Binder edits against a DUF222 domain-containing protein from Glycomyces

Target sequence: MKPEELHRRHLAALITGDAAETERVRRWFKPLDHATAAMYLRAAVAASLEYRFGPGAGLGAGPIDYDELAAFTAEIRRSSDTAEPPPDHLAIESVVRALYGEPHLLEPLAEHQRAATHHVLLRKQIEARPWLGANPGHLIDRAKTTMTAWVLG

Starting binder sequence: DELYDLGAEAVKLLQELGYSDRPALIVIFAVDAGEEDEEIRKIVIEALKVLIKILKEEKARRQ

Folding the sequences together gives this model.
């Protein structure tokens, strides 16, 4: 399977919440594919956040409005009040701010914390905008465009 | 698979040294191109060996 097809399948499974398909696709991963999948996930999160906070996520779009960020994190707290374990709300704030001009905020987060936080953000964006889950190809295409923009700078 | 192993090592070193996502994405794209073309594969393998050497030297200098 070509790397692009592999990672499109993987991200589609993440977007639709299909744990069995996620596991099936991950059986095909070579060592580099874990880093590639993390980049696809981060780009999908960035693209989805642009519907809330505007364009330029991950391109140093310069500081997010802290009142809007506070409103966003409050929404996540309310929608996660029965979650087990509860989300790491400080990590959520750090990841969003890092995407919007403060990349150094990722440095204290371990890789597993980053991954878990990006997954929570993705799930919350799909919950807020169910049409993203109904057509996963749309967000995948946006994520690919986002990664290209990150490379081209 | 040498191409993928070298790519994984290069990305790990870039992340450990605190580089942005951009050079890691460039490595990922280069590895993908090397999967499609045998001549590109040879070039990317040699480039990754050089990059890894440079990154290891940089890591040592920061000590």
């Amino acid at each position: 399977m070509k790397p692009e097809e592999l990672h499109r399948r993987h991200l589609a499974a993440l977007i639709t919440g299909d744990a069995a398909e996620t596991e099936r696709v991950r059986r095909w991963f070579k060592p580099l594919d874990h880093a590639t999948a993390a980049m696809y996930l981060r780009a999908a999160v960035a693209a989805s956040l642009e519907y809330r906070f505007g364009p330029g996520a991950g391109l140093g779009a310069g500081p997010i409005d802290y009142d809007e960020l506070a409103a966003f994190t409050a929404e996540i707290r309310r929608s996660s009040d029965t979650a087990e374990p509860p989300p790491d709300h400080l990590a959520i704030e750090s990841v969003v701010r890092a995407l919007y001009g403060e990349p150094h905020l990722l440095e204290p987060l371990a890789e597993h914390q980053r991954a878990a936080t990006h997954h929570v953000l993705l799930r919350k964006q799909i919950e807020a905008r169910p049409w993203l889950g109904a057509n996963p190809g749309h967000l995948i295409d946006r994520a690919k465009t986002t990664m290209t923009a990150w490379v081209l700078g | 698979d040498e191409l993928y192993d070298l790519g994984a090592e290069a990305v790990k070193l870039l992340q450990e040294l605190g580089y942005s996502d951009r050079p890691a994405l460039i490595v990922i794209f280069a590895v993908d191109a090397g999967e499609e073309d045998e001549e590109i594969r040879k070039i990317v393998i040699e480039a990754l060996k050089v990059l890894i050497k440079i990154l290891k030297e940089e890591k040592a200098r920061r000590q």

All structures and binding effects here are model predictions, not experimental findings.

Q: How does L25→A, in the binder's second helix, compare with the starting design?

A: It comes out far behind in the prediction. Binder L25 sits against target M39, M147, W150 and V151, a hydrophobic patch well suited to leucine. With alanine, the model cannot place the binder reliably. A methyl group probably leaves too much of that patch unfilled. The starting design remains the current lead.

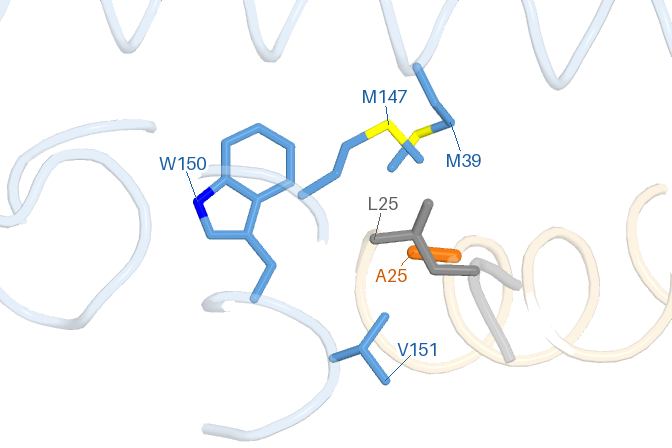
L25→A beside target M39, M147, W150 and V151, with the old side chain in gray, the new one in orange and target residues in blue, as in all close-ups. The close-ups each come from a single predicted structure, whose polar contacts are dashed; the text goes by what most predictions agree on, which may be fewer bonds.

Q: What does G7→Y/A8→M do in the first helix?

A: The pair is expected to hurt badly and is dropped. Binder G7 only grazes target L32, while A8 rests on target P31 and L32. The variant has no dependable binding geometry. Small residues may be what lets this helix approach the target, though either enlargement could be responsible.

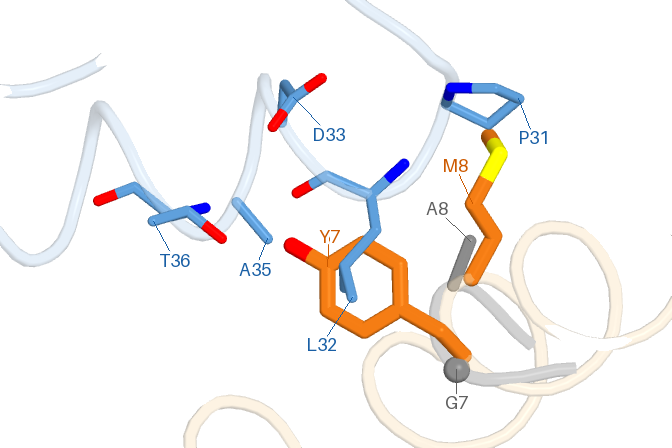
G7→Y/A8→M laid onto the earlier design's pose, near target P31, L32, D33, A35 and T36.

Q: How does I28→A/F29→Y/D32→K, all in the second helix, fare?

A: The calculation strongly disfavors it, so the starting design stays. Binder I28 touches target T36, binder F29 meets target V151, and binder D32 lies against target P3. Shrinking the first, adding a hydroxyl to the second and reversing the charge of the third leaves the binder's placement uncertain. Lost nonpolar packing is a plausible cause, but no edit can be singled out.

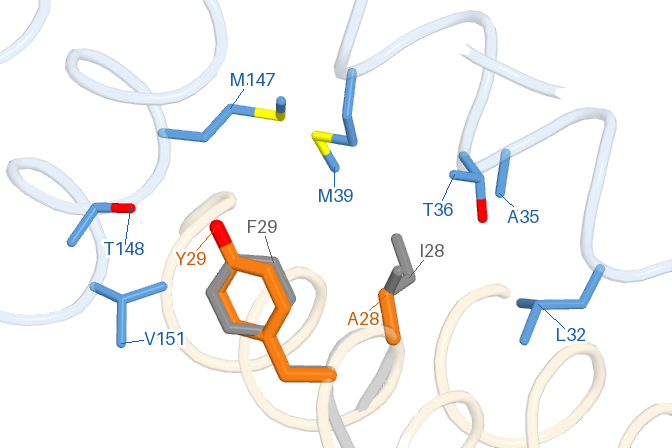
I28→A and F29→Y laid onto the earlier design's pose, near target L32, T36, M147 and V151.

Q: What follows from D1→Y, in the loop at the binder's N-terminus?

A: It is predicted to weaken binding and is not kept. Binder D1 forms a salt bridge with target K30, whereas the uncharged tyrosine finds no lasting partner. The loss of that charge pair is the likely cost.

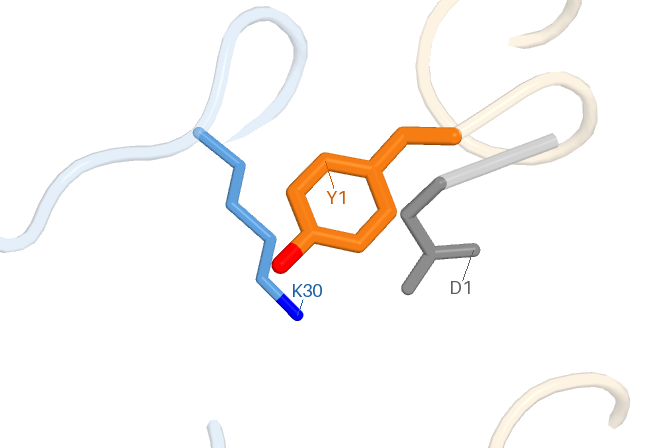
D1→Y near target K30.

Q: Where does Q15→S/A24→K, spanning the first two helices, stand?

A: This variant comes out ahead in the prediction and becomes the current lead. Binder Q15 and A24 each just brush target M39. S15 withdraws from the target, while K24 lies along M39, although its charge is near the like-charged target R114. Binder Y4 also gains contact with target P3, and binder R22 hydrogen-bonds to the backbone of target W150. These gains may outweigh the disappearance of binder D1's salt bridge, which is evidently not indispensable. The two edits cannot be credited separately.

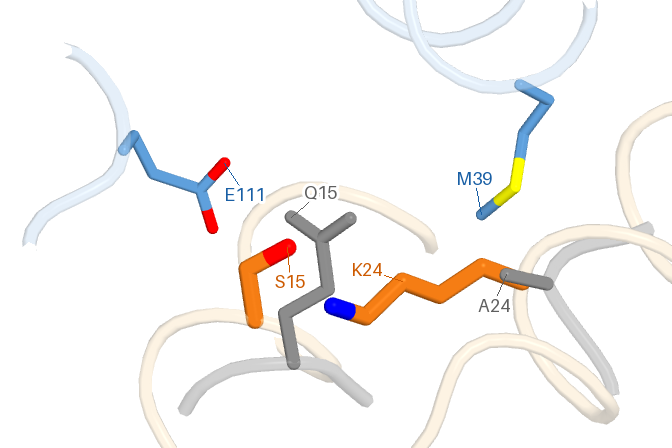
Q15→S/A24→K with target M39 and E111.

Q: What happens with I28→K/E36→R in the second helix?

A: The calculation disfavors it heavily, and the current lead stands. Binder I28 nestles against target A35 and T36, and binder E36 is at the fringe near target K2. No trustworthy arrangement emerges for the variant. Lysine may put a charge where nonpolar packing is needed, and arginine could repel target K2.

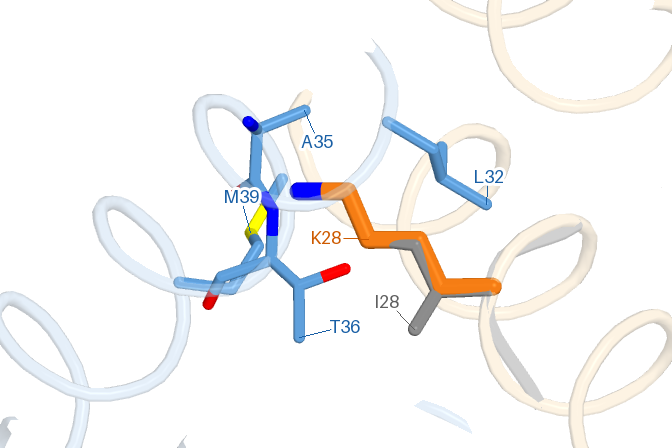
I28→K laid onto the earlier design's pose, among target L32, A35, T36 and M39.

Q: How do the conservative edits Y4→F/I28→L, in the first and second helices, perform?

A: Together they are expected to hurt, and neither is kept. Binder Y4 contacts target P3, K30 and L32; without the hydroxyl, F4 retains K30 and L32 but loses P3. Leucine at binder position 28 keeps target T36 and trades A35 for L32 and M39. It still has plenty to touch, so shape may matter more than contact alone, if this edit is the cause.

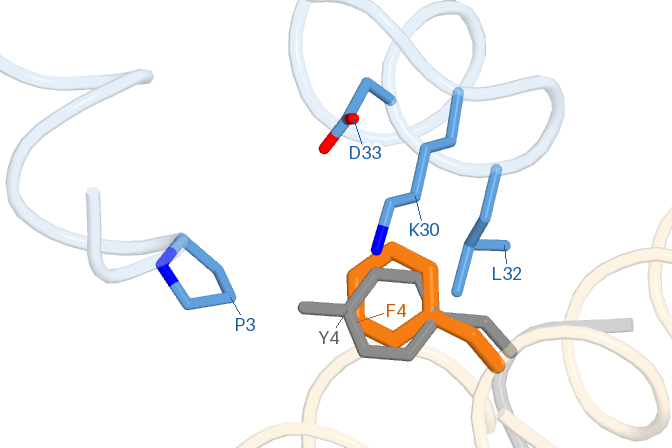
Y4→F with target P3, K30, L32 and D33.

Q: What is the effect of lengthening an acid in the second helix with D21→E?

A: It is predicted to strengthen binding and joins the current lead. Binder D21 touches target M39 and pairs with target R42. E21 keeps M39, reaches target L106 and forms its salt bridge with target R114 instead. Binder K24 now pairs with target E111, though it leaves M39, and binder V11 loses target L32. The extra methylene seems to allow a complementary arrangement, with the binder's acid and base facing the target's base and acid.

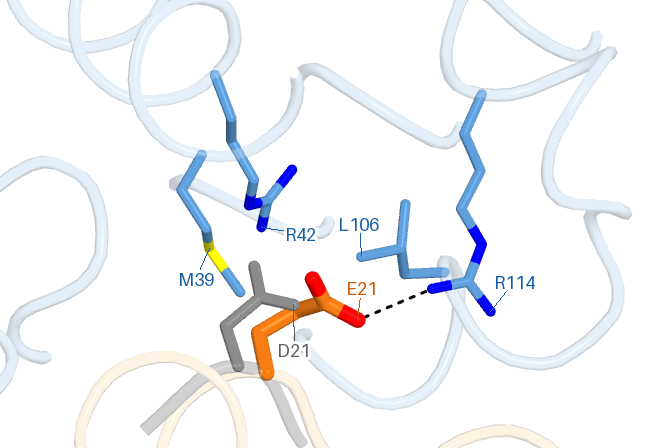
D21→E with target M39, R42, L106 and R114.

Q: How does I28→L/E36→Y, both in the second helix, compare?

A: It falls far behind in the prediction and is set aside. Binder L28 keeps isoleucine's contacts with target A35 and T36 and adds L32. Binder Y36 reaches target K2, where glutamate had no stable contact. However, the salt bridge from binder K24 to target E111 disappears. That may contribute, but the contacts do not clearly explain so large a drop.

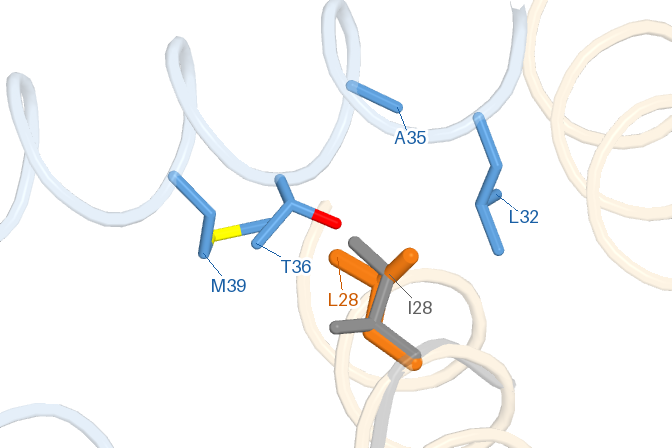
I28→L among target L32, A35, T36 and M39.

Q: What does S15→K, in the first helix, bring?

A: It is predicted to weaken binding greatly, so S15 stays. The serine scarcely reaches target E111. Lysine lies against it and forms a salt bridge, and binder V11 regains target L32, but binder K24 loses its own bridge to E111. The lysines appear to compete for the same acid, so the new bridge merely replaces an existing one. Why the exchange costs so much is unclear.

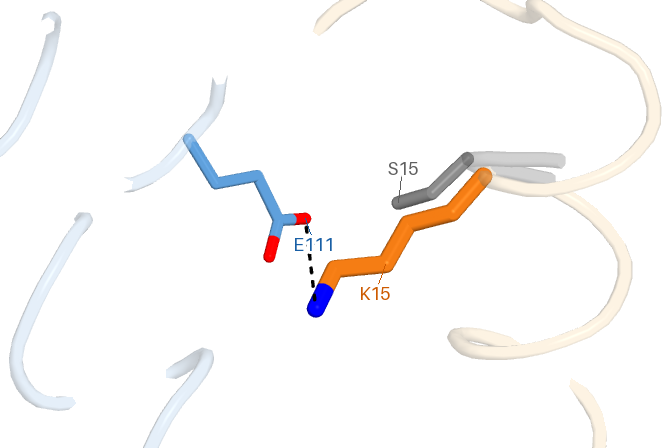
S15→K beside target E111.

Q: How does the calculation treat Y4→D/R41→K, in the first and third helices?

A: It favors the pair, which is carried forward. Binder Y4 lies against target P3, K30, L32 and D33 and hydrogen-bonds to D33. D4 keeps K30 and L32 and hydrogen-bonds to the L32 backbone, despite the nearby negative charge of D33. Binder position 41 stays off the target with either side chain.

Elsewhere, binder V11 gains target L32 and A35, binder E21 moves from target L106 and R114 to R42, and binder R22 loses its bond to target W150. A short acid that accepts a backbone hydrogen bond may let the first helix settle closer, although R41→K could contribute indirectly.

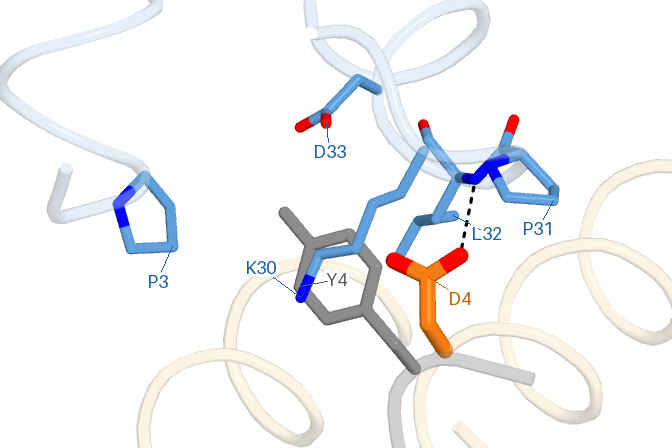
Y4→D with target P3, K30, P31, L32 and D33.

Q: What about V50→K in the third helix?

A: Predicted binding is essentially unchanged, and the current lead is retained. Neither valine nor lysine makes steady contact with the target, which fits a position outside the interface.

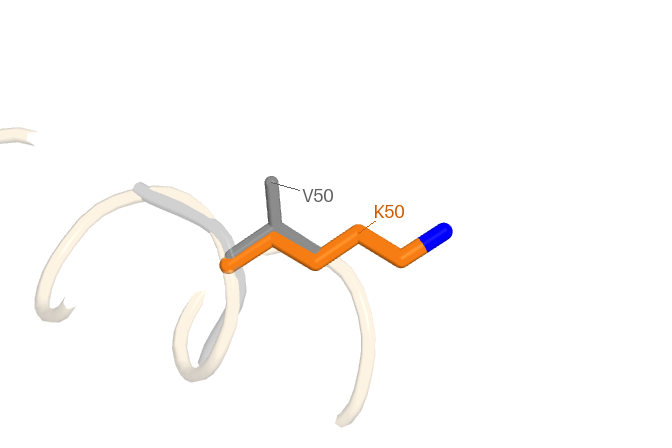
V50→K, with no target residue close enough to draw.

Q: What comes of E21→W/K24→S in the second helix?

A: The variant is expected to hurt and is not adopted. Binder W21 keeps glutamate's contacts with target M39 and R42 and adds W150. S24 removes the positive charge near target R114 but only skims M39. Binder I28 also gains target A35 and M39, and binder F29 gains target M147. The added packing apparently fails to compensate for removing charged side chains opposite a charged region of the target.

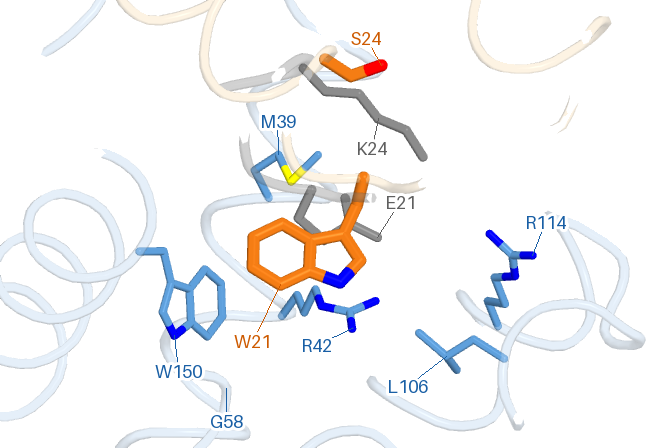
E21→W/K24→S with target M39, R42, L106, R114 and W150.

Q: How does P23→A/I40→A/V50→K, in the second and third helices, fare?

A: It comes out ahead in the prediction and becomes the current lead. None of these positions holds a contact with the target, before or after. Binder E21 nevertheless recovers target L106 and its salt bridge to R114, while approaching the like-charged E111 and leaving M39. Binder V11 loses target A35.

The benefit is presumably indirect. Alanine generally suits a helix better than proline, and a change at position 40 could adjust how the helices sit together. V50→K made little difference alone, which points toward the alanine edits without separating them.

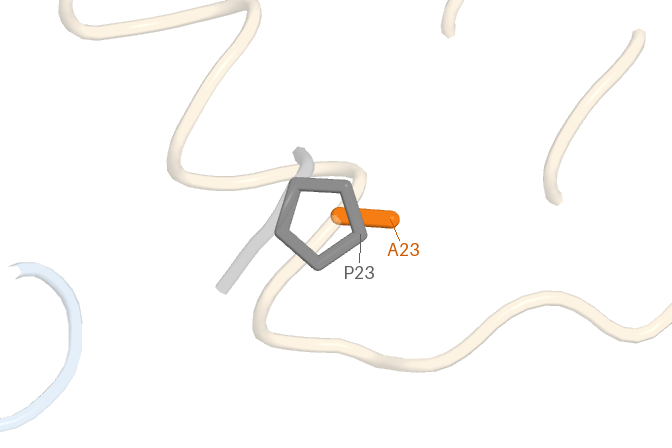
P23→A, with no target residue close enough to draw.

Q: What results from V11→Y/L25→I, in the first and second helices?

A: The calculation disfavors it, leaving the current lead in place. Binder Y11 keeps valine's contact with target L32 and adds A35. Binder I25 holds target M39, W150 and V151 but misses M147, which leucine reaches. Binder R22 and I26 gain packing with target V151, and binder E35 with target P3, yet binder E21 loses target L106 and its bridge to R114. Isoleucine, which branches nearer the backbone, may fill the hydrophobic patch less well, or the bulky tyrosine may shift the binder.

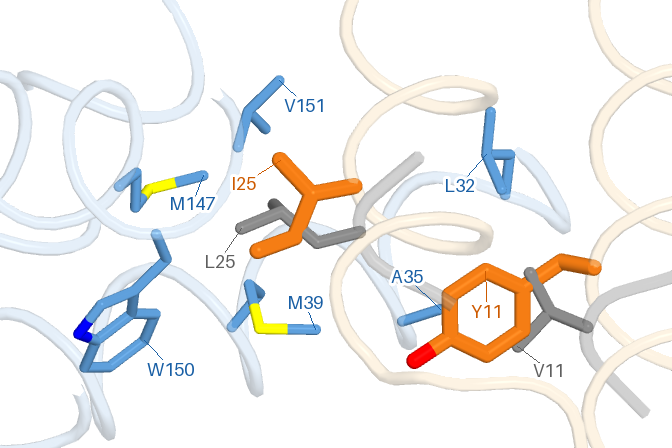
V11→Y/L25→I with target L32, A35, M39, M147, W150 and V151.

Q: Where does E21→W/K24→N/I28→T, all in the second helix, stand?

A: It is expected to hurt substantially and is discarded. Binder E21 and K24 form salt bridges with target R114 and E111, respectively, and both are lost. W21 turns toward target M39, R42 and W150, and N24 has no lasting contact. The smaller, more polar binder T28 keeps target T36 but swaps A35 for L32. Losing the charge pairs is a likely cause, perhaps compounded by poorer packing at position 28.

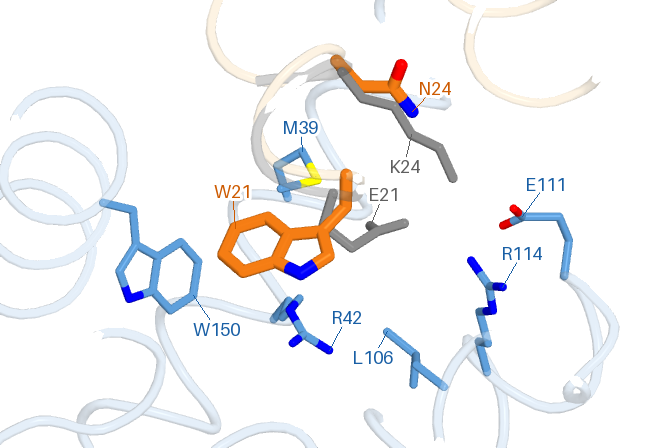
E21→W/K24→N with target M39, R42, L106, E111, R114 and W150.

The best design overall carries Y4→D/Q15→S/D21→E/P23→A/A24→K/I40→A/R41→K/V50→K. It comes out far ahead of the start in the prediction, with a confidently modelled interface.

Final binder sequence: DELDDLGAEAVKLLSELGYSERAKLIVIFAVDAGEEDEEAKKIVIEALKKLIKILKEEKARRQ

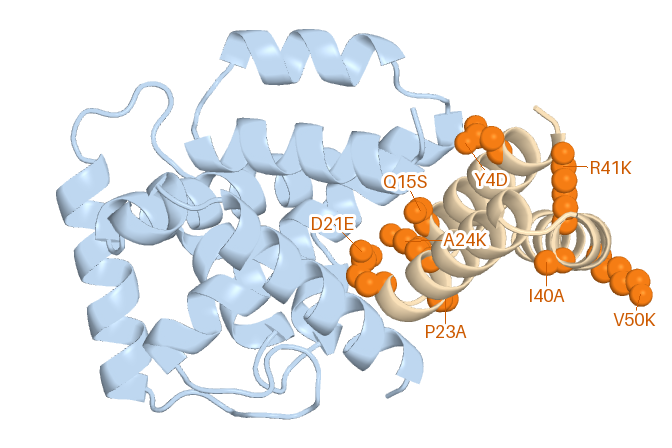
The final complex, with the target in pale blue, the binder in pale orange and side chains that differ from the start as orange spheres.

For this target, the predictions favor a nonpolar center on the binder's second helix. Leucine at position 25 covers target M39, M147, W150 and V151, and it fares much better than alanine. Binder F29 adjoins it on target M147, T148 and V151, while binder R22 hydrogen-bonds to the backbone of target W150 and V151. Isoleucine appears best at position 28, against target A35 and T36, although every replacement was accompanied by other edits.

Around target P31 and L32, the favored designs keep compact residues at binder G7, A8, V11 and V31. They place acids near target K30, with binder D1 forming a salt bridge and binder D4 bonding to the target L32 backbone. On the other flank, the calculation favors binder E21 and K24 opposite target R114 and E111, with a small residue at position 15. It disfavors a competing lysine there, along with variants that add bulk at positions 7, 8 or 11 or replace the charges at 21 and 24 with neutral side chains.